# Fitting a nanobody to a phage tail assembly protein

A glutamate sits at the heart of this site, an acid on a helical surface rich in lysine and arginine. It belongs to our target, a phage tail assembly protein from Parasutterella, of which the sequence here may be a single domain.

Target: MELVYPLKFGEETITNIEFKRPKQKLIRKLGYPFALKEDGEVRFFPDIVARYISELAALPMSVVDEMDAEDVLSASAEIVSFFGKDRPMVS

Starting nanobody: QVQLVESGGGLVQPGGSLRLSCAASRSISDDYTVGWYRQAPGKERESVASHFYTGNIRYADSVKGRFTISRDNAKNTVYLQMNSLKPEDTAVYYCTTIDIDTGEESWGQGTQVTVSS

The predicted pose of the binder on its target:
Amino acid sequence: MELVYPLKFGEETITNIEFKRPKQKLIRKLGYPFALKEDGEVRFFPDIVARYISELAALPMSVVDEMDAEDVLSASAEIVSFFGKDRPMVS
Amino acid sequence: QVQLVESGGGLVQPGGSLRLSCAASRSISDDYTVGWYRQAPGKERESVASHFYTGNIRYADSVKGRFTISRDNAKNTVYLQMNSLKPEDTAVYYCTTIDIDTGEESWGQGTQVTVSS
Repeated sequence: MELVYPLKFGEETITNIEFKRPKQKLIRKLGYPFALKEDGEVRFFPDIVARYISELAALPMSVVDEMDAEDVLSASAEIVSFFGKDRPMVS
Repeated sequence: QVQLVESGGGLVQPGGSLRLSCAASRSISDDYTVGWYRQAPGKERESVASHFYTGNIRYADSVKGRFTISRDNAKNTVYLQMNSLKPEDTAVYYCTTIDIDTGEESWGQGTQVTVSS
């Protein structure tokens, strides 16, 4: 995805990030980065999403922590899209 | 909570090589993302190399093709092989770990690398 707000990585400027698809090993370790609310809306878990961004884009957490909210939302949506139509059960 | 100890730093001529080691006080198997940072005098600390829990690896552009991060989980040790060293690589190098479950970071005290004629 293209970043609306570029990131600094040392002297490098990052303008684009690519996510690898998550595999069961990561999902089992971190859990799902989202859940369904009682009304069926998707709720993101920001801390888990940040860890997915870091691992799937190979970005140090110090860099992920500087992402603009607009880009975080776009990244969250792209990461959730890897799960297709899967919806966690609300207990 | 993980204690980290770096070693292998020293003085080396430009074009030389060094191998840094980072020993962990506890298992750093597949539960951790590990990395190396460096800080030169008067500069901010910067990420040099990261070895992610998923097996992905990222290098700073300034070290790509010259530095290689690796880990030996059986020895609880992280390595940084530094080749074709330049004066600009002079810094204190820190080993880091992040527990990806909690986000808890651990840092070593650092090892000095000096690249000079």

Residues are numbered sequentially along each chain, without an antibody numbering scheme. The glutamate is the target's Glu55, and the nanobody's CDR2 loop gathers around it, while CDR1 and CDR3 approach the target's Lys29. Nothing here is measured in a lab: every structure and outcome is computed. Each round changes the template, the best nanobody so far, and is judged against it.

Round 1. Tyr53Leu and Arg58Phe both alter CDR2. Tyr53 lies against the target's Lys25, Leu26 and Lys29, while Arg58 rests on target Phe9 and hydrogen-bonds to the backbone of target Ala57 and Ala58. The pair makes predicted binding worse. The variant cannot be placed reliably, so its contacts are unknown, though phenylalanine has no way to supply arginine's side-chain hydrogen bonds.

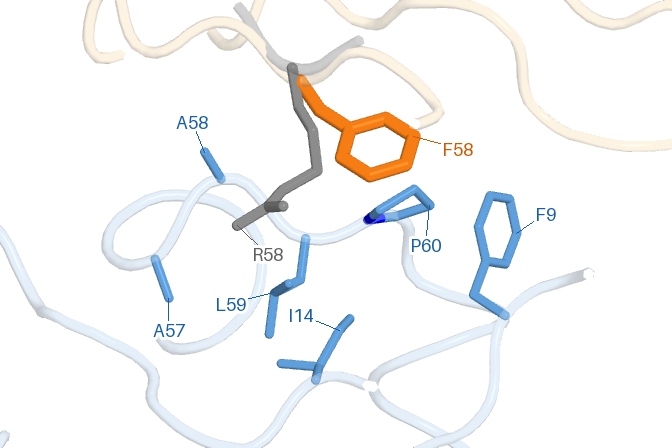
Arg58Phe near target Phe9, Ala57, Ala58 and Leu59, with the old side chain gray, the new one orange and target residues blue. Throughout, dashed lines are the polar contacts of just the one model drawn; the discussion ignores those that don't recur across predictions.

Round 2. Thr54Ser removes a methyl group from a CDR2 residue that touches the target's Leu26 and hydrogen-bonds to its Glu55. The change appears inconsequential for predicted binding. Serine loses Leu26 but keeps the bonds to Glu55, suggesting that the methyl is dispensable.

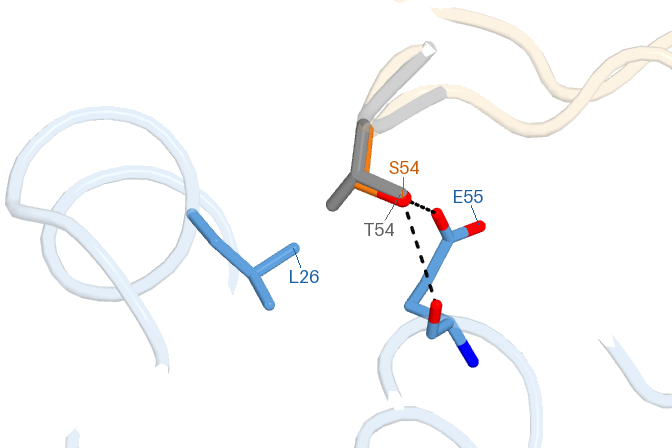
Thr54Ser beside target Leu26 and Glu55.

Round 3. Thr102Glu replaces a CDR3 residue whose backbone hydrogen-bonds to the target's Arg51. This variant is expected to bind about as well as the template. The glutamate only grazes Arg51, forming no salt bridge, while the binder's Asp99 pairs with target Lys29. Gains and losses may cancel.

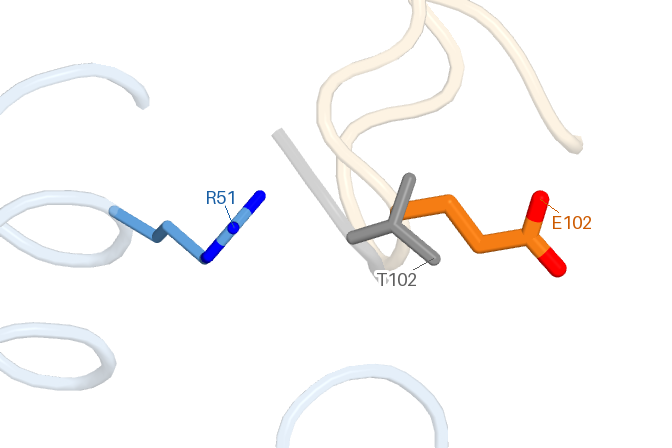
Thr102Glu beside target Arg51.

Round 4. Thr54Ser returns at the target's Glu55, together with Asp101Gln in CDR3, where the aspartate forms a salt bridge with target Lys29. Following these changes, the nanobody is predicted to bind more strongly, and it becomes the template. Gln101 still lies against Lys29 and now hydrogen-bonds to its backbone. Since Thr54Ser alone was neutral, glutamine is the likelier contributor, although it is not tested separately.

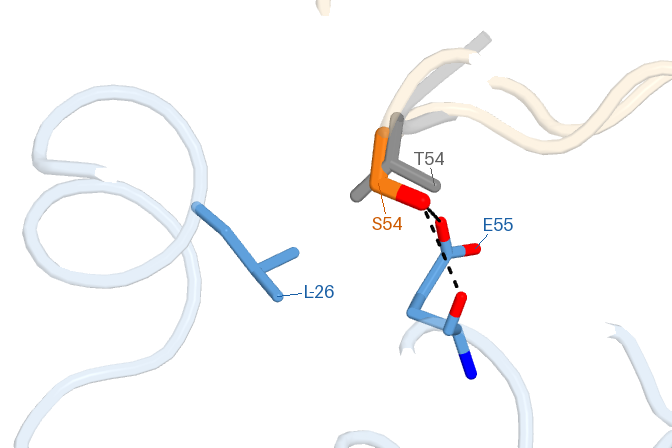
Thr54Ser with target Leu26 and Glu55.

Round 5. Phe52Leu comes with Ser54Thr, which restores the threonine beside target Glu55. The Phe52 ring in CDR2 covers the target's Ser54, Glu55, Ala58, Leu59 and Pro60. The pair is predicted to weaken binding greatly, and no trustworthy complex emerges. Threonine and serine were interchangeable earlier, so suspicion falls on leucine, which may be unable to cover the same patch.

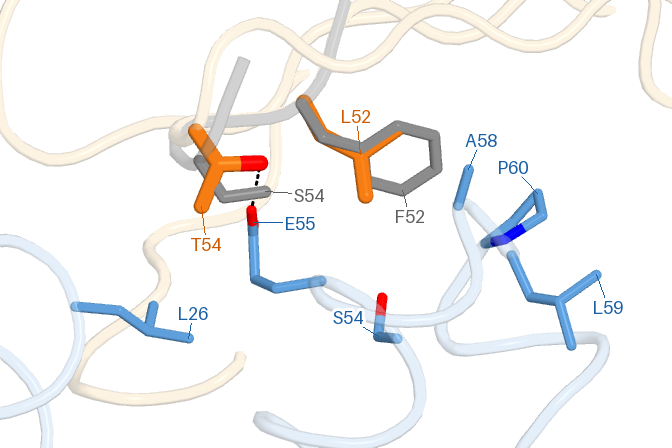
Phe52Leu and Ser54Thr among target Leu26, Ser54, Glu55, Ala58, Leu59 and Pro60.

Round 6. Asp30Arg reverses a charge in CDR1, where the backbone bonds to target Lys29, and Tyr53Gly removes the ring lying on target Lys25, Leu26 and Lys29. With both made, predicted binding is poorer. Arg30 brings positive charge close to Lys25, and Gly53 keeps only a backbone bond to target Glu55. Repulsion and lost packing are both plausible causes.

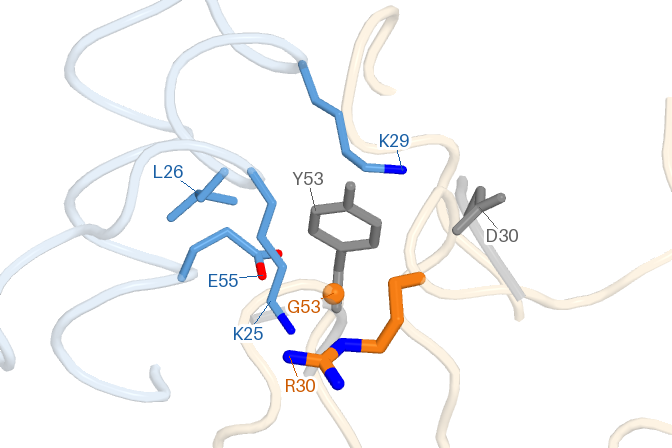
Tyr53Gly and Asp30Arg near target Lys25, Leu26, Lys29 and Glu55.

Round 7. Phe52Val shrinks the ring spanning the target's Ser54 to Pro60 patch, and Arg58Lys replaces the arginine that bonds to the backbone of target Ala57 and Ala58. Together they make modelled binding worse, leaving no dependable picture of the interface. Valine offers less surface and lysine fewer hydrogen-bond donors, so either could be responsible.

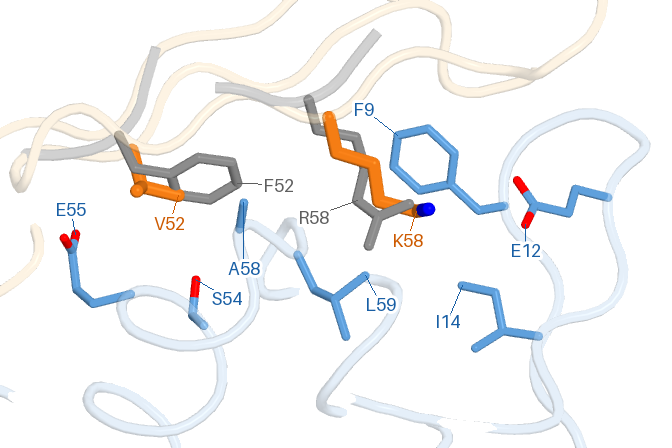
Arg58Lys and Phe52Val near target Phe9, Glu12, Glu55, Ala58 and Leu59.

Round 8. Ile100Leu reshapes a CDR3 side chain that sits against the target's Lys29 and Leu30. The change appears beneficial to predicted binding and joins the template. Leucine keeps both contacts and the backbone bond to target Arg51, and also reaches target Glu55. Branching farther from the backbone may suit this spot. In the framework, the binder's Tyr37 regains a hydrogen bond to target Ser62.

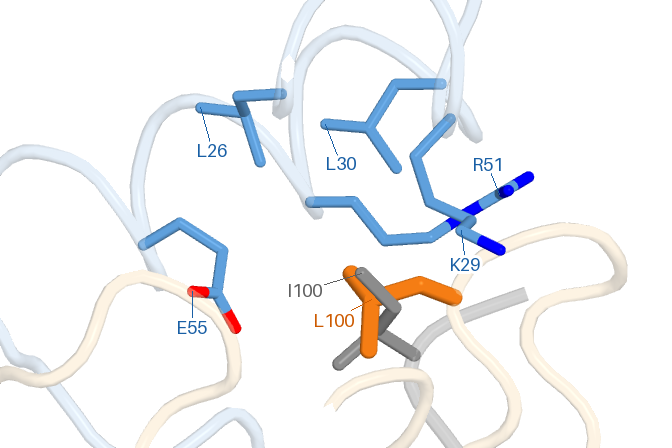
Ile100Leu among target Leu26, Lys29, Leu30, Arg51 and Glu55.

Round 9. Ser50Leu enlarges a CDR2 residue that only brushes the target's Pro60. The variant is predicted to be much like the template in binding. Leucine settles against target Phe9 and Pro60, but the binder's Tyr37 loses target Ser62 and its Ser47 loses Pro60. The new packing seems to replace contacts more than add to them.

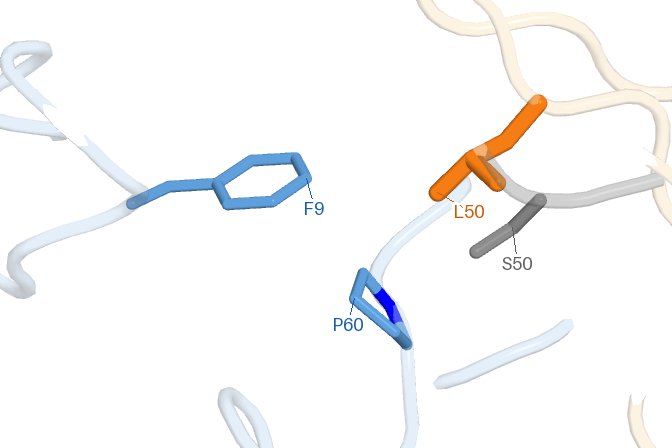
Ser50Leu beside target Phe9 and Pro60.

Round 10. Phe52Tyr adds a hydroxyl to the ring over the target's Ala58, Leu59 and Pro60. Following this change, the nanobody is expected to bind more weakly. Tyrosine gains a hydrogen bond to the backbone of Leu59 but no longer rests on Pro60. Accommodating the hydroxyl probably costs the ring some of its fit.

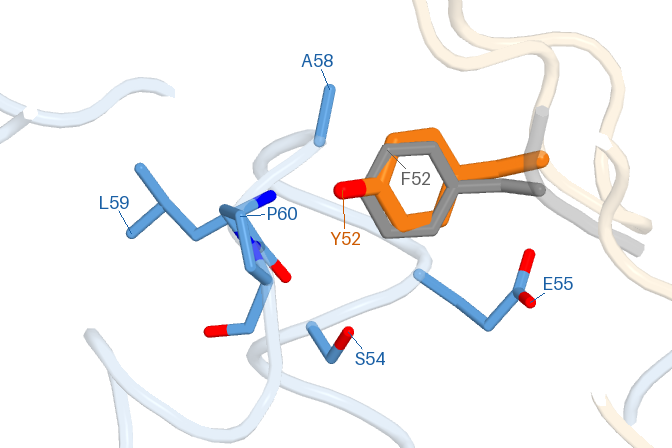
Phe52Tyr against target Ser54, Glu55, Ala58, Leu59 and Pro60.

Round 11. Ser50Lys, at the edge of target Pro60, is paired with Asn56Leu in CDR2, where asparagine hydrogen-bonds to target Lys20 and the backbone of target Glu55. The pair is predicted to weaken binding. Lys50 meets Pro60, and the new leucine lies against the target's Lys20, Leu56, Ala57 and Ala58. A charge beside the nonpolar proline may be unwelcome, but this round cannot separate the changes.

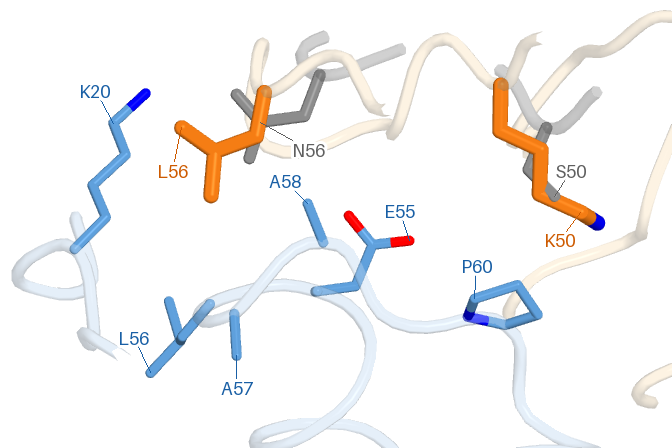
Asn56Leu and Ser50Lys near target Lys20, Leu56, Ala57, Ala58 and Pro60.

Round 12. Asp31Val removes a CDR1 salt bridge to target Lys29, and Tyr59Leu replaces a CDR2 residue that skims target Phe9. With both made, binding is expected to be poorer. Each new side chain makes only glancing contact, and the binder's Tyr37 loses target Ser62. The contacts do not settle which change is to blame.

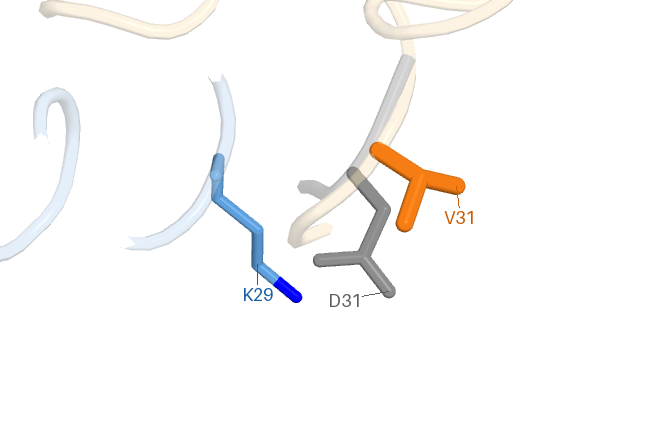
Asp31Val beside target Lys29.

Round 13. Gln101Trp puts a large ring system where glutamine touches target Lys29 and bonds through its backbone to target Arg51. It makes predicted binding far worse. Tryptophan still meets Lys29, but binder residues 100 and 101 both lose their backbone bonds to Arg51, and the salt bridge from the binder's Asp31 disappears. The bulk probably unseats CDR3.

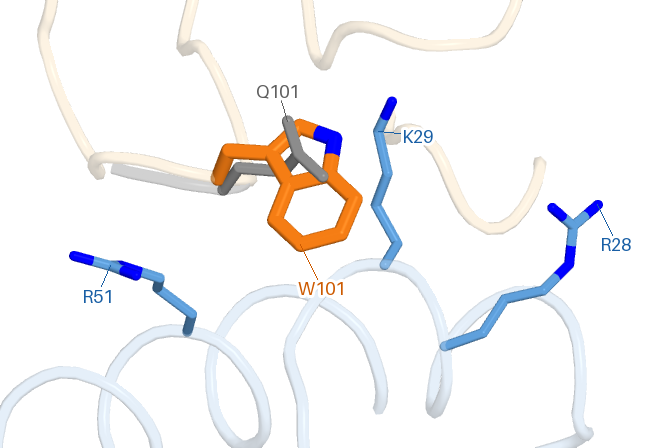
Gln101Trp near target Arg28, Lys29 and Arg51.

Round 14. Phe52Tyr, on the ring beside target Pro60, is combined with Arg58Tyr. In this template, Arg58 touches target Phe9, forms a salt bridge with target Glu12 and bonds to the backbone of target Ala58. The pair appears highly detrimental to predicted binding. The nanobody shifts position, and Tyr58 keeps only Phe9. The drop exceeds that of Phe52Tyr alone, suggesting that arginine's polar contacts matter.

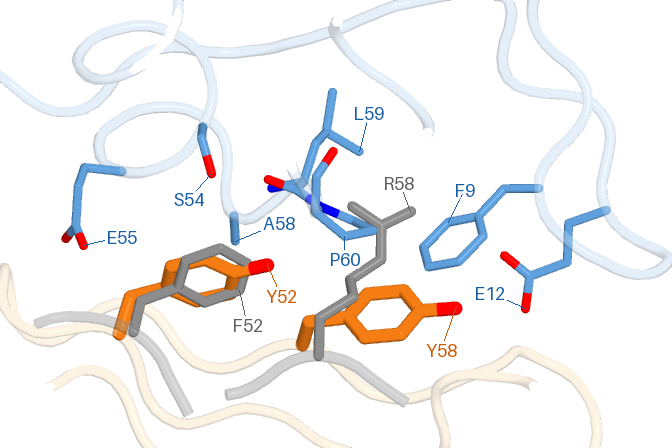
Phe52Tyr and Arg58Tyr near target Phe9, Glu12, Glu55, Ala58, Leu59 and Pro60.

Round 15. Phe52His and Ser54Phe replace two binder residues at target Glu55, one covering it and the other hydrogen-bonding to it. This variant is predicted to be a much weaker binder than the template. His52 bonds to Glu55 but loses target Pro60, while Phe54 gives up the Glu55 bonds and lies against target Lys20 and Leu26. Swapping the polar and nonpolar roles apparently suits this patch poorly.

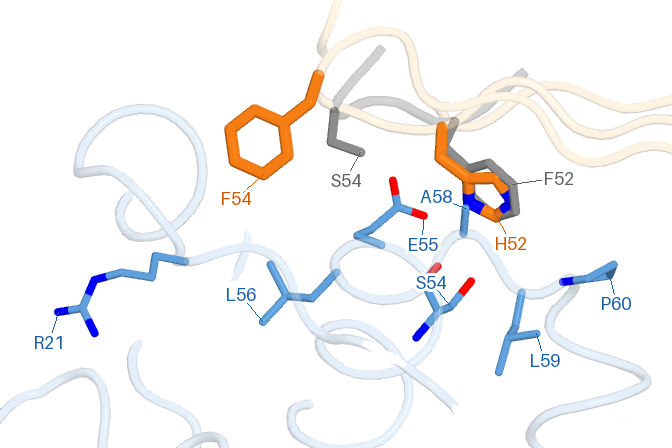
Phe52His and Ser54Phe near target Arg21, Ser54, Glu55, Ala58, Leu59 and Pro60.

Round 16. Asp31Gly removes the CDR1 side chain that leans on target Lys29 and pairs with its charge. Following this change, predicted binding is stronger, and the variant becomes the template. Glycine hardly contacts Lys29, but the binder's neighboring Asp30 takes over the salt bridge. Glycine's flexibility may let the loop make that switch, which does not appear with valine in round 12.

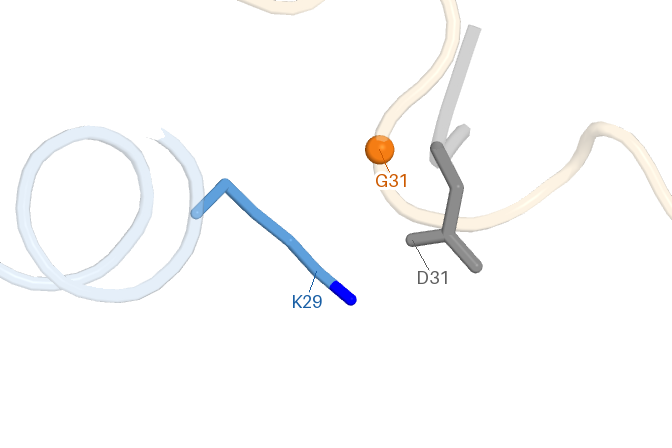
Asp31Gly beside target Lys29.

Round 17. Asn56Gln lengthens the amide that bonds to target Lys20, and Leu100Ile restores isoleucine where leucine touches target Leu30 and Glu55. The pair is predicted to weaken binding. Gln56 loses the Lys20 hydrogen bond and gains one to the backbone of target Leu56, while Ile100 trades Glu55 for target Lys29. Undoing round 8 could explain the result, though glutamine may contribute.

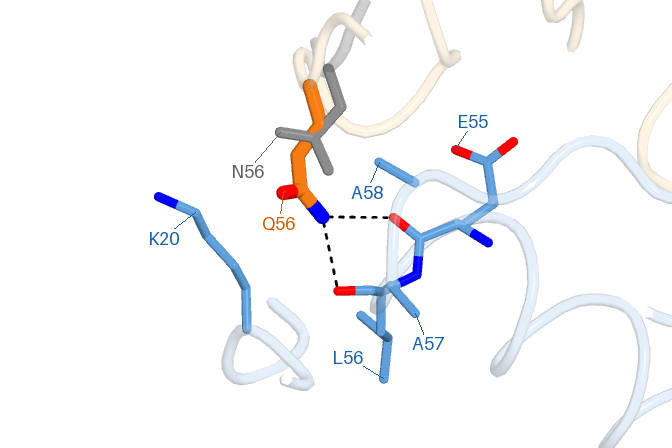
Asn56Gln near target Lys20, Glu55, Leu56, Ala57 and Ala58.

Round 18. Arg58Ile replaces the arginine linking target Phe9, Glu12 and Ala58, and Gly103Tyr adds a ring in CDR3 at the fringe of target Arg51. With both made, binding is expected to be far poorer, and the model finds no convincing placement. Isoleucine cannot make arginine's polar contacts, and tyrosine may also crowd the loop.

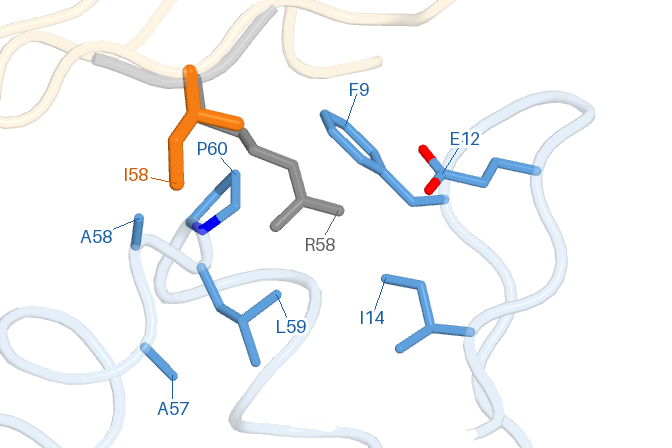
Arg58Ile, with the variant laid onto the template's pose, near target Phe9, Glu12, Ala57 and Ala58.

Round 19. Asn56Leu again replaces the amide bonded to target Lys20 and Glu55, now alongside Gln101Ser, at a residue whose backbone bonds to target Arg51. The pair improves predicted binding and is kept. The leucine rests on target Lys20 and Ala58, the binder's Ser54 gains a backbone bond to Lys20, and Ser101 makes little contact. Leucine may suit the lysine's nonpolar stem, which would point to Ser50Lys as the trouble in round 11, but neither change here is tested alone.

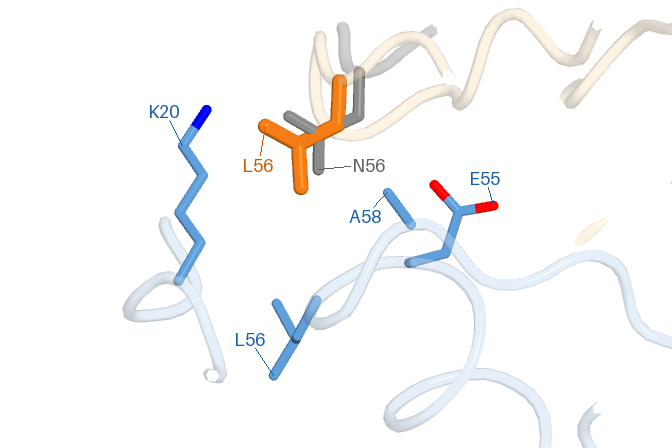
Asn56Leu near target Lys20, Glu55, Leu56 and Ala58.

The best design overall is this last template, carrying Asp31Gly, Thr54Ser, Asn56Leu, Ile100Leu and Asp101Ser. Its modelled interface is confident, and it is predicted to bind far better than the starting nanobody.

Final nanobody: QVQLVESGGGLVQPGGSLRLSCAASRSISDGYTVGWYRQAPGKERESVASHFYSGLIRYADSVKGRFTISRDNAKNTVYLQMNSLKPEDTAVYYCTTIDLSTGEESWGQGTQVTVSS

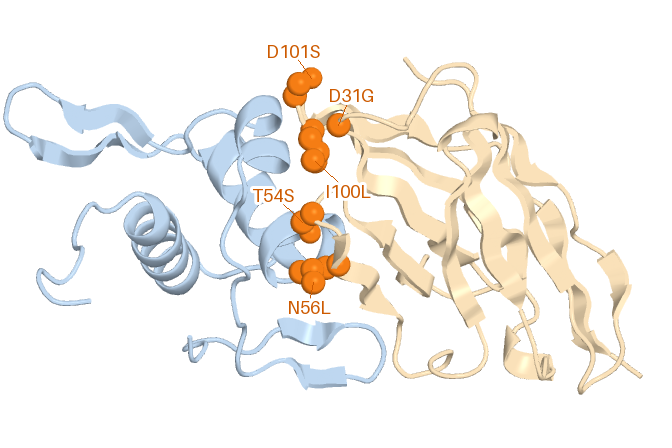
The whole final complex, with the target pale blue, the binder pale orange and side chains that differ from the start as orange spheres.

For this target, the predictions favor an interface carried by CDR2. They favor phenylalanine at binder position 52 over the target's Ser54 to Pro60 patch, a small hydroxyl side chain at 54 beside target Glu55, and arginine at 58 reaching target Phe9, Glu12 and the Ala58 backbone. Tyrosine at 53 covers target Lys25, Leu26 and Lys29. Every variant replacing residue 52, 53 or 58 fares worse, though only Phe52Tyr is tested alone.

Around that core, the predictions favor leucine at binder position 100 against target Leu30 and Glu55, with its backbone bonded to target Arg51. They also favor glycine at 31, with Asp30 facing the target's Arg28 and Lys29, and leucine at 56 paired with serine at 101. They argue against tryptophan at 101, a polar ring at 52 and, less certainly, a large side chain at 54 or positive charge at 30 and 50.